A binder at this site has to cover a patch of leucine, isoleucine and valine side chains while also accommodating the arginines and acidic residues around it. Nonpolar groups favor burial, whereas charged groups need either water or a partner. The target is UPF0434 protein SYN_00137, and the binder is an antibody Fv.

Target sequence: MPIRKELLDILVCPQCRGKLDLIEKEKALTCTGCRLLYEIRNGIPVMLTDQAVTQDNDQPRSTPRLP

Starting design: VH: QVQLVESGGGVVQPGRSLRLSCAASGFTLSDYNMHWVRQAPGKGLEWVAVILKGGSGKYSVDSVKGRFTISRDNSKNTLFLQMNSLRAEDTAVYYCAKAFGNGIFQLDMAVWGQGTTVTVSS VL: QSVLTQPPSVSAAPGQKVTISCSGSSSLTVYLGVSWYQQLPGTAPKLLIYDNNKRPSGIPDRFSGSKSGTSTTLGITGLQTGDEADYYCGTLDLSNISWVFGGGTKLTVL

This is the structural model for those sequences.
């Protein structure tokens, strides 16, 4: 069940209060400010920070910084 | 100081119309989501309608859809509820409420007026 | 469909603690923040708690909120006769894009 677009006018990121964007392919809301991704189940976003995942395209490098 | 004052209530017959007003002071009404909430005599709170800040939408409880319209006049800093086709079950005290900007929904009702009474009886 | 359930009444003596529960269906309360409102006799409601457990400025810390599963609880410690009121929980019903209140709980301070 797709999320209603009207919810995007109401909801803010529960962590940083930033704007949420819809990722239709992944059925999720993402906050570009804090990079949290909130799952959508049956058209209802799970707006809980402890169930959100971090959407991070950059893996931390294990190469140490040289002094 | 932030203040909301409702007016326009009264006694009307079923099928008639009333328009409620909510005069806001101490803040710019269009910057906040605004609600109408009603309370029938001896009963609990019932949410009626919301108008979203910036004019992005209006939503209402199913029992009033097609009959009640929430609106605002930004030049007068005033919220309205146009109530058409009134029924006995619409008898209540009607409150306007200013939403809190800090909650997840931006809809929690932080400031309330003192209410105006609507009585629908034949 | 989605109804927030509260006990109709609770009572306790001055100085004691009381809790008021608010429960709804999993589609309503698992994904949303709950707010609590106090309505003193003959007055308009007042916001006590938002986002399950946060207090707006000016609300004393003897009012608290917590969430466990599909249930949210308002706690009041150090009860005073002035706390005698009706208490309502409320939240957004995402399936209908509408606000809902619980049925209310009358607190009597004996």
């Amino acid at each position: 069940m797709p999320i209603r677009k009207e919810l995007l006018d109401i909801l803010v990121c529960p962590q940083c209060r930033g704007k949420l964007d819809l990722i239709e392919k992944e059925k999720a809301l993402t906050c570009t400010g804090c990079r949290l991704l909130y799952e959508i189940r049956n058209g209802i976003p799970v707006m809980l920070t402890d169930q959100a995942v971090t959407q991070d395209n950059d893996q931390p490098r294990s190469t140490p910084r040289l002094p | 100081q932030v203040q909301l004052v409702e007016s326009g209530g009264g006694v009307v017959q079923p099928g008639r119309s009333l328009r409620l007003s909510c005069a806001a002071s101490g803040f710019t009404l269009s910057d906040y989501n605004m609600h109408w909430v009603r309370q029938a005599p001896g009963k609990g709170l019932e949410w009626v309608a919301v108008i979203l800040k910036g004019g992005s939408g209006k939503y209402s409880v199913d029992s009033v859809k097609g009959r009640f319209t929430i609106s605002r006049d930004n030049s007068k800093n005033t919220l309205f509820l146009q109530m058409n086709s009134l029924r006995a079950e619409d008898t209540a005290v009607y409150y306007c409420a200013k939403a809190f900007g800090n909650g997840i929904f931006q809809l929690d009702m932080a400031v309330w007026g003192q209410g105006t009474t609507v009585t629908v009886s034949s | 469909q989605s109804v927030l359930t509260q006990p109709p009444s609770v009572s306790a003596a001055p100085g004691q603690k009381v809790t008021i529960s608010c429960s709804g269906s999993s589609s309503l309360t698992v994904y949303l923040g709950v707010s609590w409102y106090q309505q003193l006799p003959g007055t308009a409601p007042k916001l006590l708690i938002y986002d399950n457990n946060k207090r707006p400025s000016g609300i004393p810390d003897r009012f608290s909120g917590s969430k466990s599963g599909t249930s949210t609880t308002l706690g009041i410690t150090g009860l005073q006769t002035g706390d005698e009121a009706d208490y309502y929980c409320g939240t957004l019903d995402l399936s209908n894009i509408s606000w809902v209140f619980g049925g209310g709980t009358k607190l009597t301070v004996l």

Every structure and binding effect described here is predicted by computation, not measured. Numbering runs sequentially along each chain and follows no antibody scheme. Binder residues are marked VH or VL, and each mutant is made from and compared with the current lead, initially the starting design.

## Mutant 1

Q: The backbone of VL S95 hydrogen-bonds to target R4, which VL N96 only grazes. What do VL S95→Q and N96→E do in CDR-L3?

A: The mutant ranks about the same, and the current lead stays. VL Q95 keeps the hydrogen bond, probably because a backbone contact needs no particular side chain. VL E96 hardly touches target R4, despite their opposite charges.

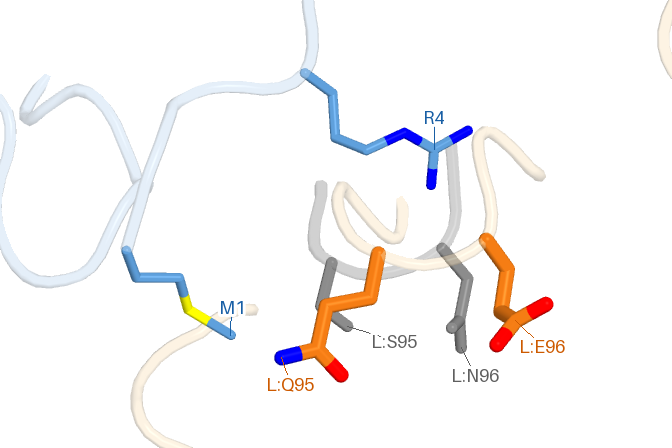
VL S95→Q and N96→E beside target M1 and R4, with old side chains gray, new ones orange and target residues blue. In every panel, a dashed line is a polar contact in that particular model; the description keeps to bonds found in a majority of the models.

## Mutant 2

Q: VH Y59 in CDR-H2 rests against target E6, and VL D51 in CDR-L2 forms a salt bridge with target R17. How do VH Y59→F and VL D51→R fare?

A: The pair is predicted to diminish binding and is dropped. No reliable pose emerges. Turning a salt bridge into a meeting of arginines is a plausible cause, though this mutant cannot separate the replacements.

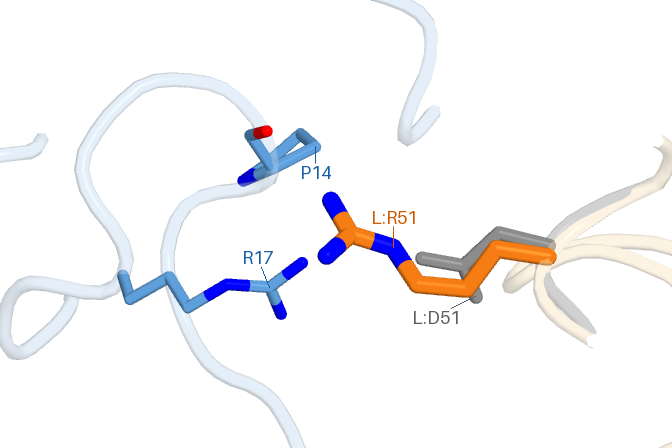
VL D51→R near target P14 and R17, with the mutant laid onto the earlier design's pose.

## Mutant 3

Q: VH Y59 contacts target E6, while VL Y31 in CDR-L1 lies against target I44 and V46. What follows from VH Y59→S with VL Y31→D?

A: This is a poorer predicted binder, and neither replacement is kept. Its placement on the target is uncertain. Exchanging both rings for small polar groups may sacrifice packing surface.

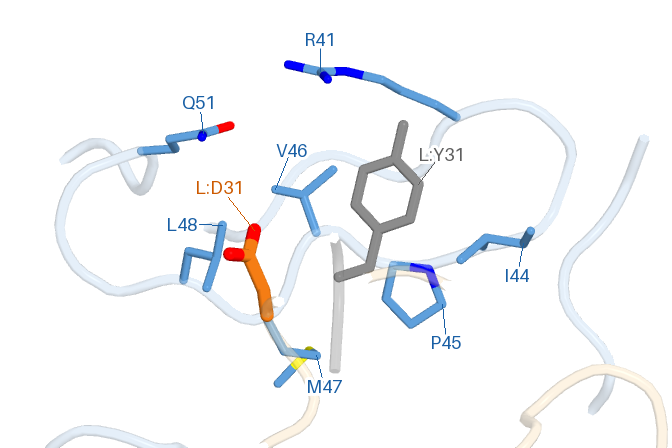
VL Y31→D near target I44, V46 and M47, with the mutant superimposed on the earlier pose.

## Mutant 4

Q: VL N96 makes only glancing contact with target R4. What does VL N96→D do?

A: Predicted binding is essentially unchanged, so the current lead stands. Like glutamate before it, aspartate scarcely reaches target R4, suggesting that this position is poorly placed for a salt bridge.

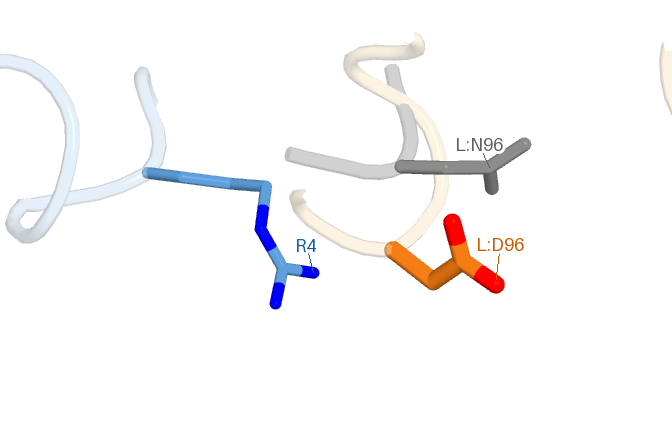
VL N96→D beside target R4.

## Mutant 5

Q: VH S56 has no consistent target contact, and VH Y59 leans on target E6. How does CDR-H2 take VH S56→R and Y59→K?

A: The mutant ranks worse and is set aside. It has no dependable pose, so contacts cannot explain the result. Adding positive charge near an acidic target residue is apparently not enough.

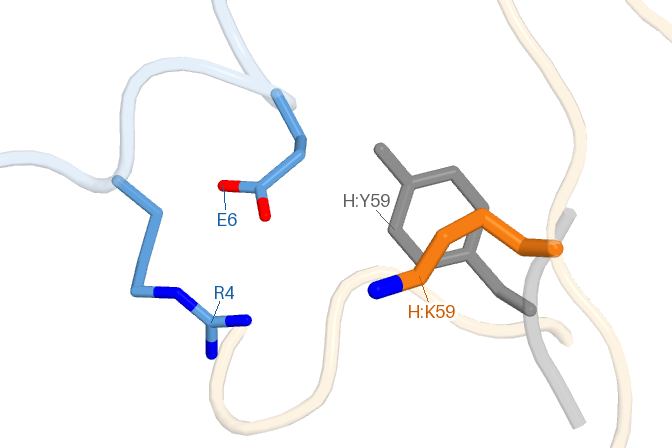
VH Y59→K with target R4 and E6.

## Mutant 6

Q: The ring of VH Y59 sits against target E6. What happens with VH Y59→F alone?

A: The ranking holds about level, and tyrosine stays. VH F59 still contacts target E6, and VH G101 gains a backbone hydrogen bond to target R17. The hydroxyl seems dispensable here, which points to VL D51→R as the likely liability in mutant 2.

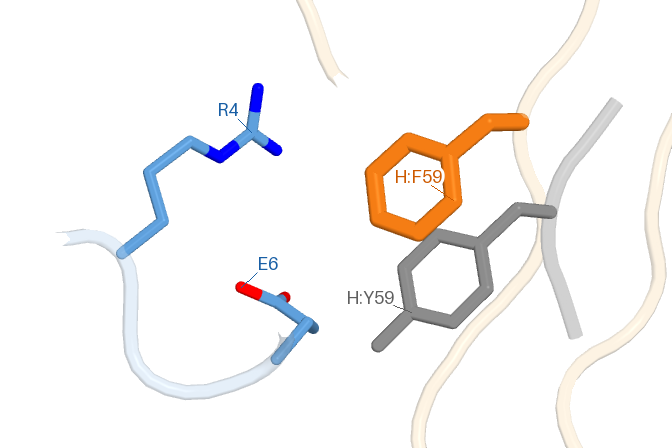
VH Y59→F with target R4 and E6.

## Mutant 7

Q: In CDR-H3, VH N102 hydrogen-bonds through its backbone to target R17. What is the effect of VH N102→W?

A: Predicted binding shows little change, and the replacement is not adopted. VH W102 packs against target R17 in place of the hydrogen bond, perhaps an even trade.

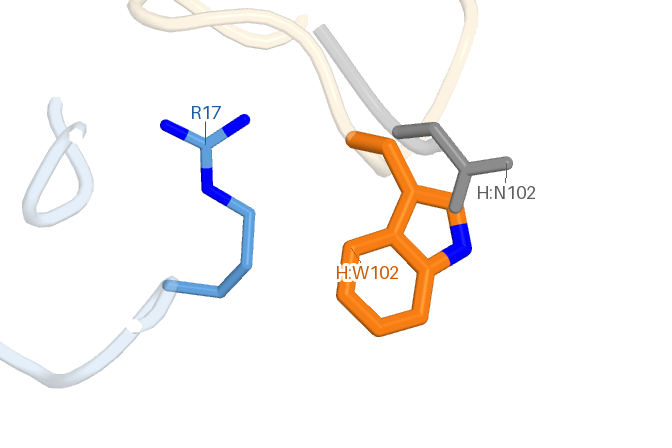
VH N102→W beside target R17.

## Mutant 8

Q: VH G101 makes no lasting target contact, while VL L94 nestles against target L7, I44 and P45. What comes of VH G101→D with VL L94→M?

A: The modelled interface improves, and this mutant becomes the current lead. VH D101 makes a backbone hydrogen bond to target R17, VL M94 keeps leucine's partners, and VH S56 now meets target D9. Aspartate may suit the nearby positive charge, and flexible methionine may fit the nonpolar patch more closely, but this comparison cannot divide the credit.

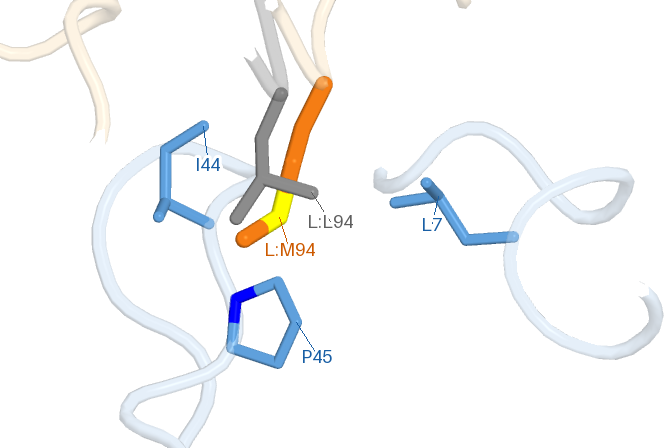
VL L94→M among target L7, I44 and P45.

## Mutant 9

Q: VH F105 in CDR-H3 presses against target L11. How does VH F105→R fare?

A: It is predicted to boost binding and joins the current lead. VH R105 only brushes target I10 and L11. Elsewhere, VH Y59 gains a hydrogen bond to target E6, and VL S27 and Y31 gain packing against target I44. VH S56 loses target D9, and VH Q106 loses its hold on target I10 and V12. The benefit may come from the whole interface resettling, since arginine's own contacts do not explain it.

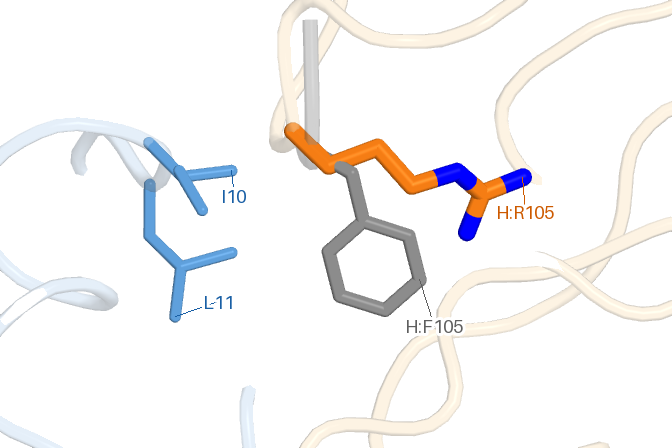
VH F105→R near target I10 and L11.

## Mutant 10

Q: VL Y31 now hydrogen-bonds to target R41, covers target I44 and V46, and pairs backbone to backbone with target M47. What does VL Y31→D do by itself?

A: The mutant ranks worse, so tyrosine remains. VL D31 trades those contacts for packing against target L48. VH R105 settles against target L11, and VL K54 comes close to the like charge of target R17. A short, charged side chain is probably a poor cover for this nonpolar surface.

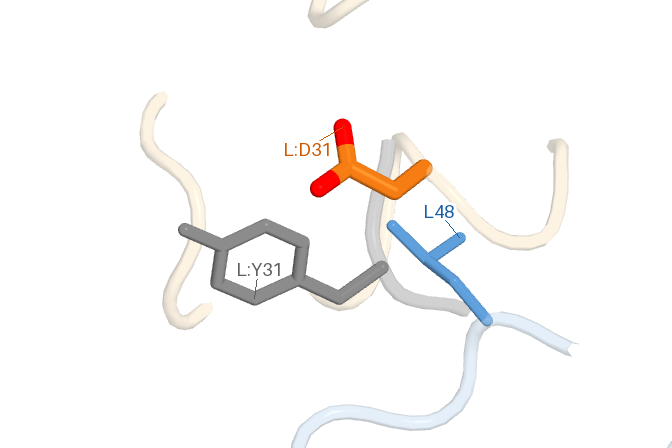
VL Y31→D near target L48, with the old binder laid onto the new pose.

## Mutant 11

Q: VH N102 now just skims target R17, and VH L107 rests on target I10. What follows from VH N102→D and L107→T?

A: The modelled interface deteriorates, and both are discarded. VH D102 hardly engages target R17, and VH T107 only grazes target I10 and L11. VH I104 loses its backbone pairing with target V12 and its packing against target P14. Threonine may be too small and polar to support the loop, though it is not tested alone.

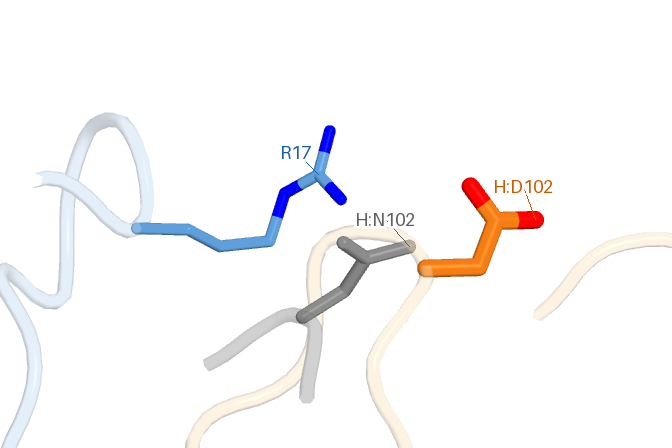
VH N102→D beside target R17, with the old binder superimposed on the new pose.

## Mutant 12

Q: VH L107 contacts target I10, and VL Y31 engages target R41, I44, V46 and M47. How do VH L107→R and VL Y31→F compare with the current lead?

A: They give a poorer predicted binder and are not kept. VL F31 retains the packing and backbone pairing but lacks the hydrogen bond to target R41. VH R107 scarcely touches target I10, which VL W99 now contacts, and VH I104 again loses target V12 and P14. Either the added charge or the missing hydroxyl could be responsible.

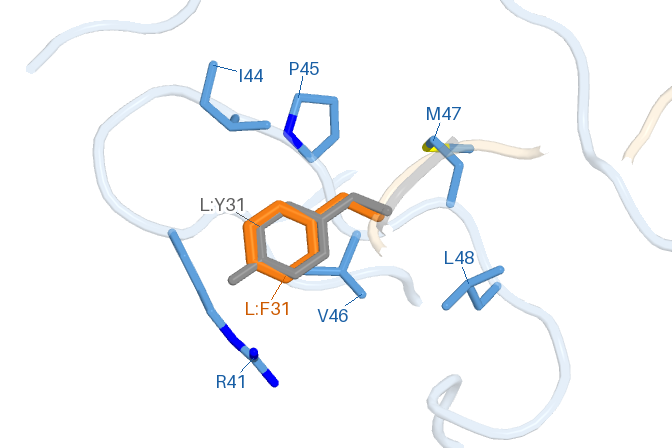
VL Y31→F with target R41, I44, V46 and M47.

## Mutant 13

Q: VH L107 lies against target I10, and VL N96 lightly touches target R4. What do VH L107→F and VL N96→W do?

A: The mutant ranks far worse, leaving the current lead in place. Both rings keep the old contacts, and VL Y31 gains packing with target R41 and a hydrogen bond to its backbone. However, VH Y59 loses target E6, and VH I104 loses its backbone bond to target V12. The extra bulk may shift the binder out of register.

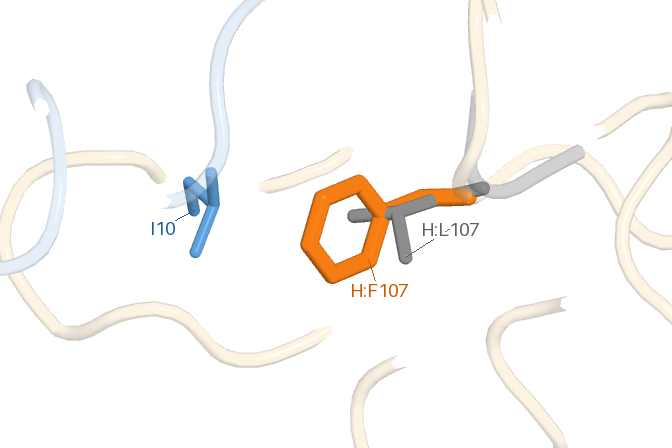
VH L107→F beside target I10, with the old binder laid onto the new pose.

## Mutant 14

Q: The backbone of VH D101 bonds to target R17, while VL Y31 meets target R41, I44, V46 and M47. What results from VH D101→E with VL Y31→F?

A: The pair is predicted to diminish binding sharply and is dropped. VH E101 has no stable contact, and VL F31 keeps tyrosine's partners except target R41. VH I104 loses its bond to target V12 and meets target R17, VL S27 leaves target I44, and VL M94 gains target L11. The longer acid may disturb CDR-H3, but the lost hydroxyl could also contribute.

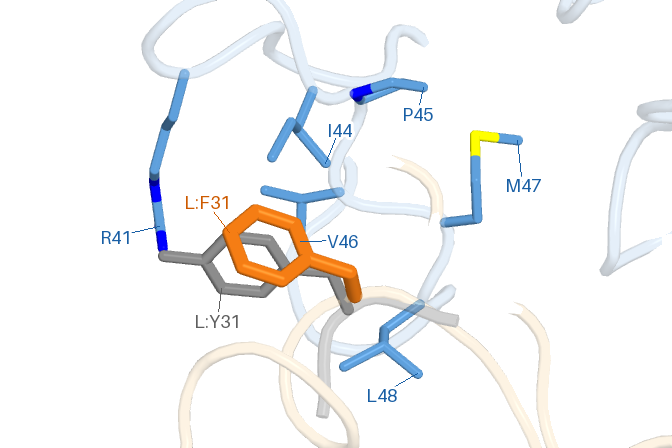
VL Y31→F near target R41, I44, V46 and M47.

## Mutant 15

Q: VL L92 in CDR-L3 sits just within reach of target L7, I10 and L11. What does VL L92→Y do?

A: The result is a much poorer predicted binder, so leucine stays. VL Y92 packs against all those residues. VH Y59 switches its hydrogen bond from target E6 to D9 and meets target I10, VH L52 gains target D9, and VH I104 loses its backbone bond to target V12. The ring may act as a wedge, adding local contact at the expense of the overall fit.

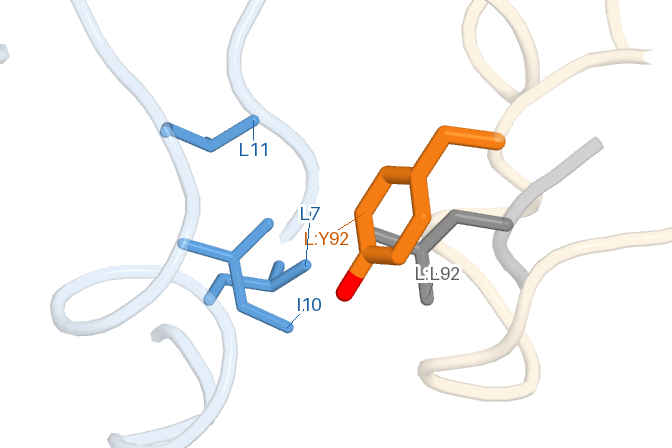
VL L92→Y among target L7, I10 and L11.

## Mutant 16

Q: VH Q106 only brushes target D9, I10, V12 and R17, and VH L107 rests on target I10. How do VH Q106→K and L107→M fare?

A: This is a better predicted binder and becomes the current lead. VH K106 pairs backbone to backbone with target I10 and packs against it, while VH M107 keeps leucine's contact. VH L52 gains target E6 as VL I97 loses it. The flexible, unbranched side chains may let the loop settle around target I10, although neither replacement is isolated.

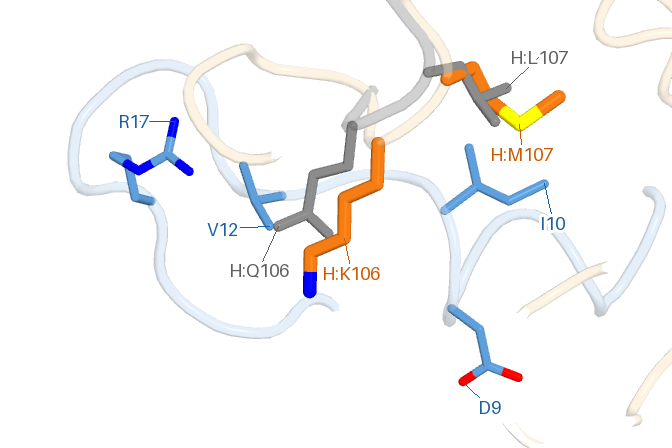
VH Q106→K and L107→M with target D9, I10, V12 and R17.

## Mutant 17

Q: In the current lead, VL Y31 covers target I44 and V46 and pairs with the backbone of target M47. What happens with VL Y31→V?

A: The modelled interface deteriorates greatly, and tyrosine is retained. VL V31 merely skims target I44, P45, M47 and L48. VH D101 and N102 lose their bonds to target R17, and VH L52 leaves target E6, although VH D101 gains target V12 and VL M94 gains target L11. Together with the aspartate result, this suggests that the position needs a ring's reach as well as nonpolar character.

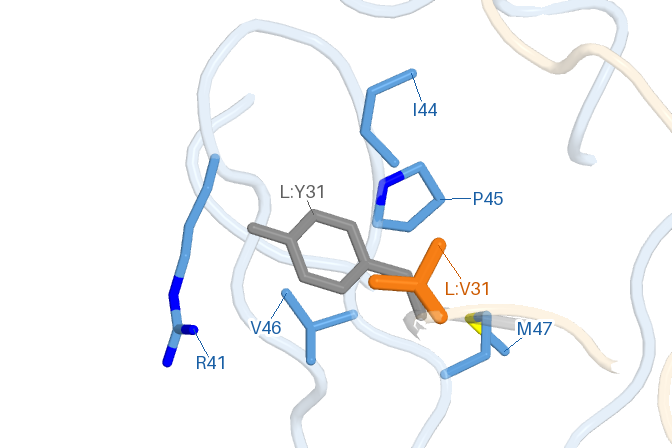
VL Y31→V with target R41, I44, P45, V46 and M47.

## Mutant 18

Q: VL M94 sits against target L7, I44 and P45. What is the effect of VL M94→L, a return to the starting residue?

A: It ranks far worse, so methionine stays. Leucine touches the same residues, while contact with target E6 passes from VH L52 to VL I97. These contacts hardly explain so large a drop, but leucine's branched shape may fit less well. The reversal supports a role for methionine in mutant 8, though the background now differs.

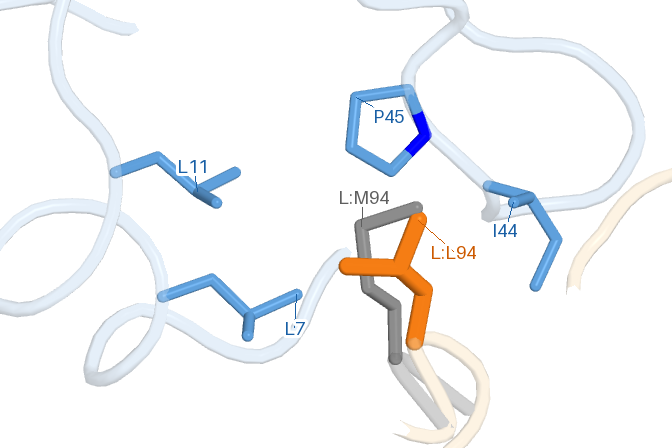
VL M94→L among target L7, L11, I44 and P45.

## The final design

Mutant 16 is the overall best. It ranks far better than the starting design and has a confidently predicted interface. It carries VH G101→D, F105→R, Q106→K and L107→M, together with VL L94→M.

Final sequence: VH: QVQLVESGGGVVQPGRSLRLSCAASGFTLSDYNMHWVRQAPGKGLEWVAVILKGGSGKYSVDSVKGRFTISRDNSKNTLFLQMNSLRAEDTAVYYCAKAFDNGIRKMDMAVWGQGTTVTVSS VL: QSVLTQPPSVSAAPGQKVTISCSGSSSLTVYLGVSWYQQLPGTAPKLLIYDNNKRPSGIPDRFSGSKSGTSTTLGITGLQTGDEADYYCGTLDMSNISWVFGGGTKLTVL

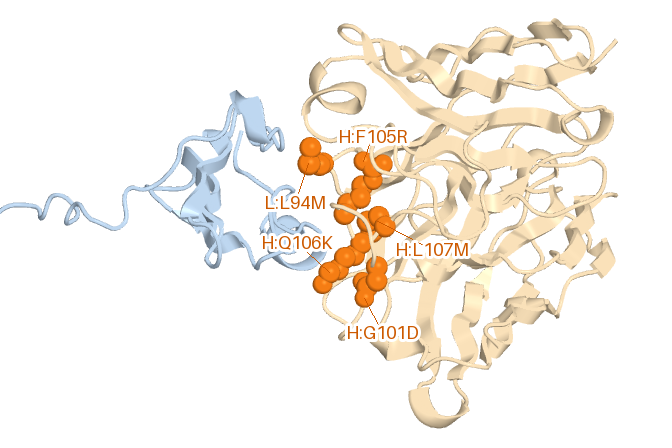
The whole final complex, with the target pale blue, the binder pale orange and side chains that differ from the start shown as orange spheres.

## What this target wants

The predictions favor a CDR-H3 that grips through its backbone: VH D101, N102 and G103 bond to target R17, VH I104 pairs with target V12, and VH K106 pairs with target I10. Loss of the bond to target V12 recurs among poorer predicted binders. Arginine is preferred to phenylalanine at VH 105, and lysine and methionine are favored as a pair at VH 106 and 107.

On the nonpolar patch, the models favor methionine at VL 94 against target L7, I44 and P45, and tyrosine at VL 31 over target I44 and V46. VL L32 and I97 extend that cover. At the charged edge, VL S95 offers its backbone to target R4, and an aromatic ring at VH 59 suits target E6.

The predictions argue against small side chains at VL 31, a bulky ring at VL 92 and, probably, positive charge at VL 51 near target R17. Threonine, arginine and phenylalanine at VH 107 are also suspect, though each appears only alongside another replacement. Acids at VL 96 bring no predicted gain, and overall, shape and backbone alignment seem to count for more than simply adding opposite charges.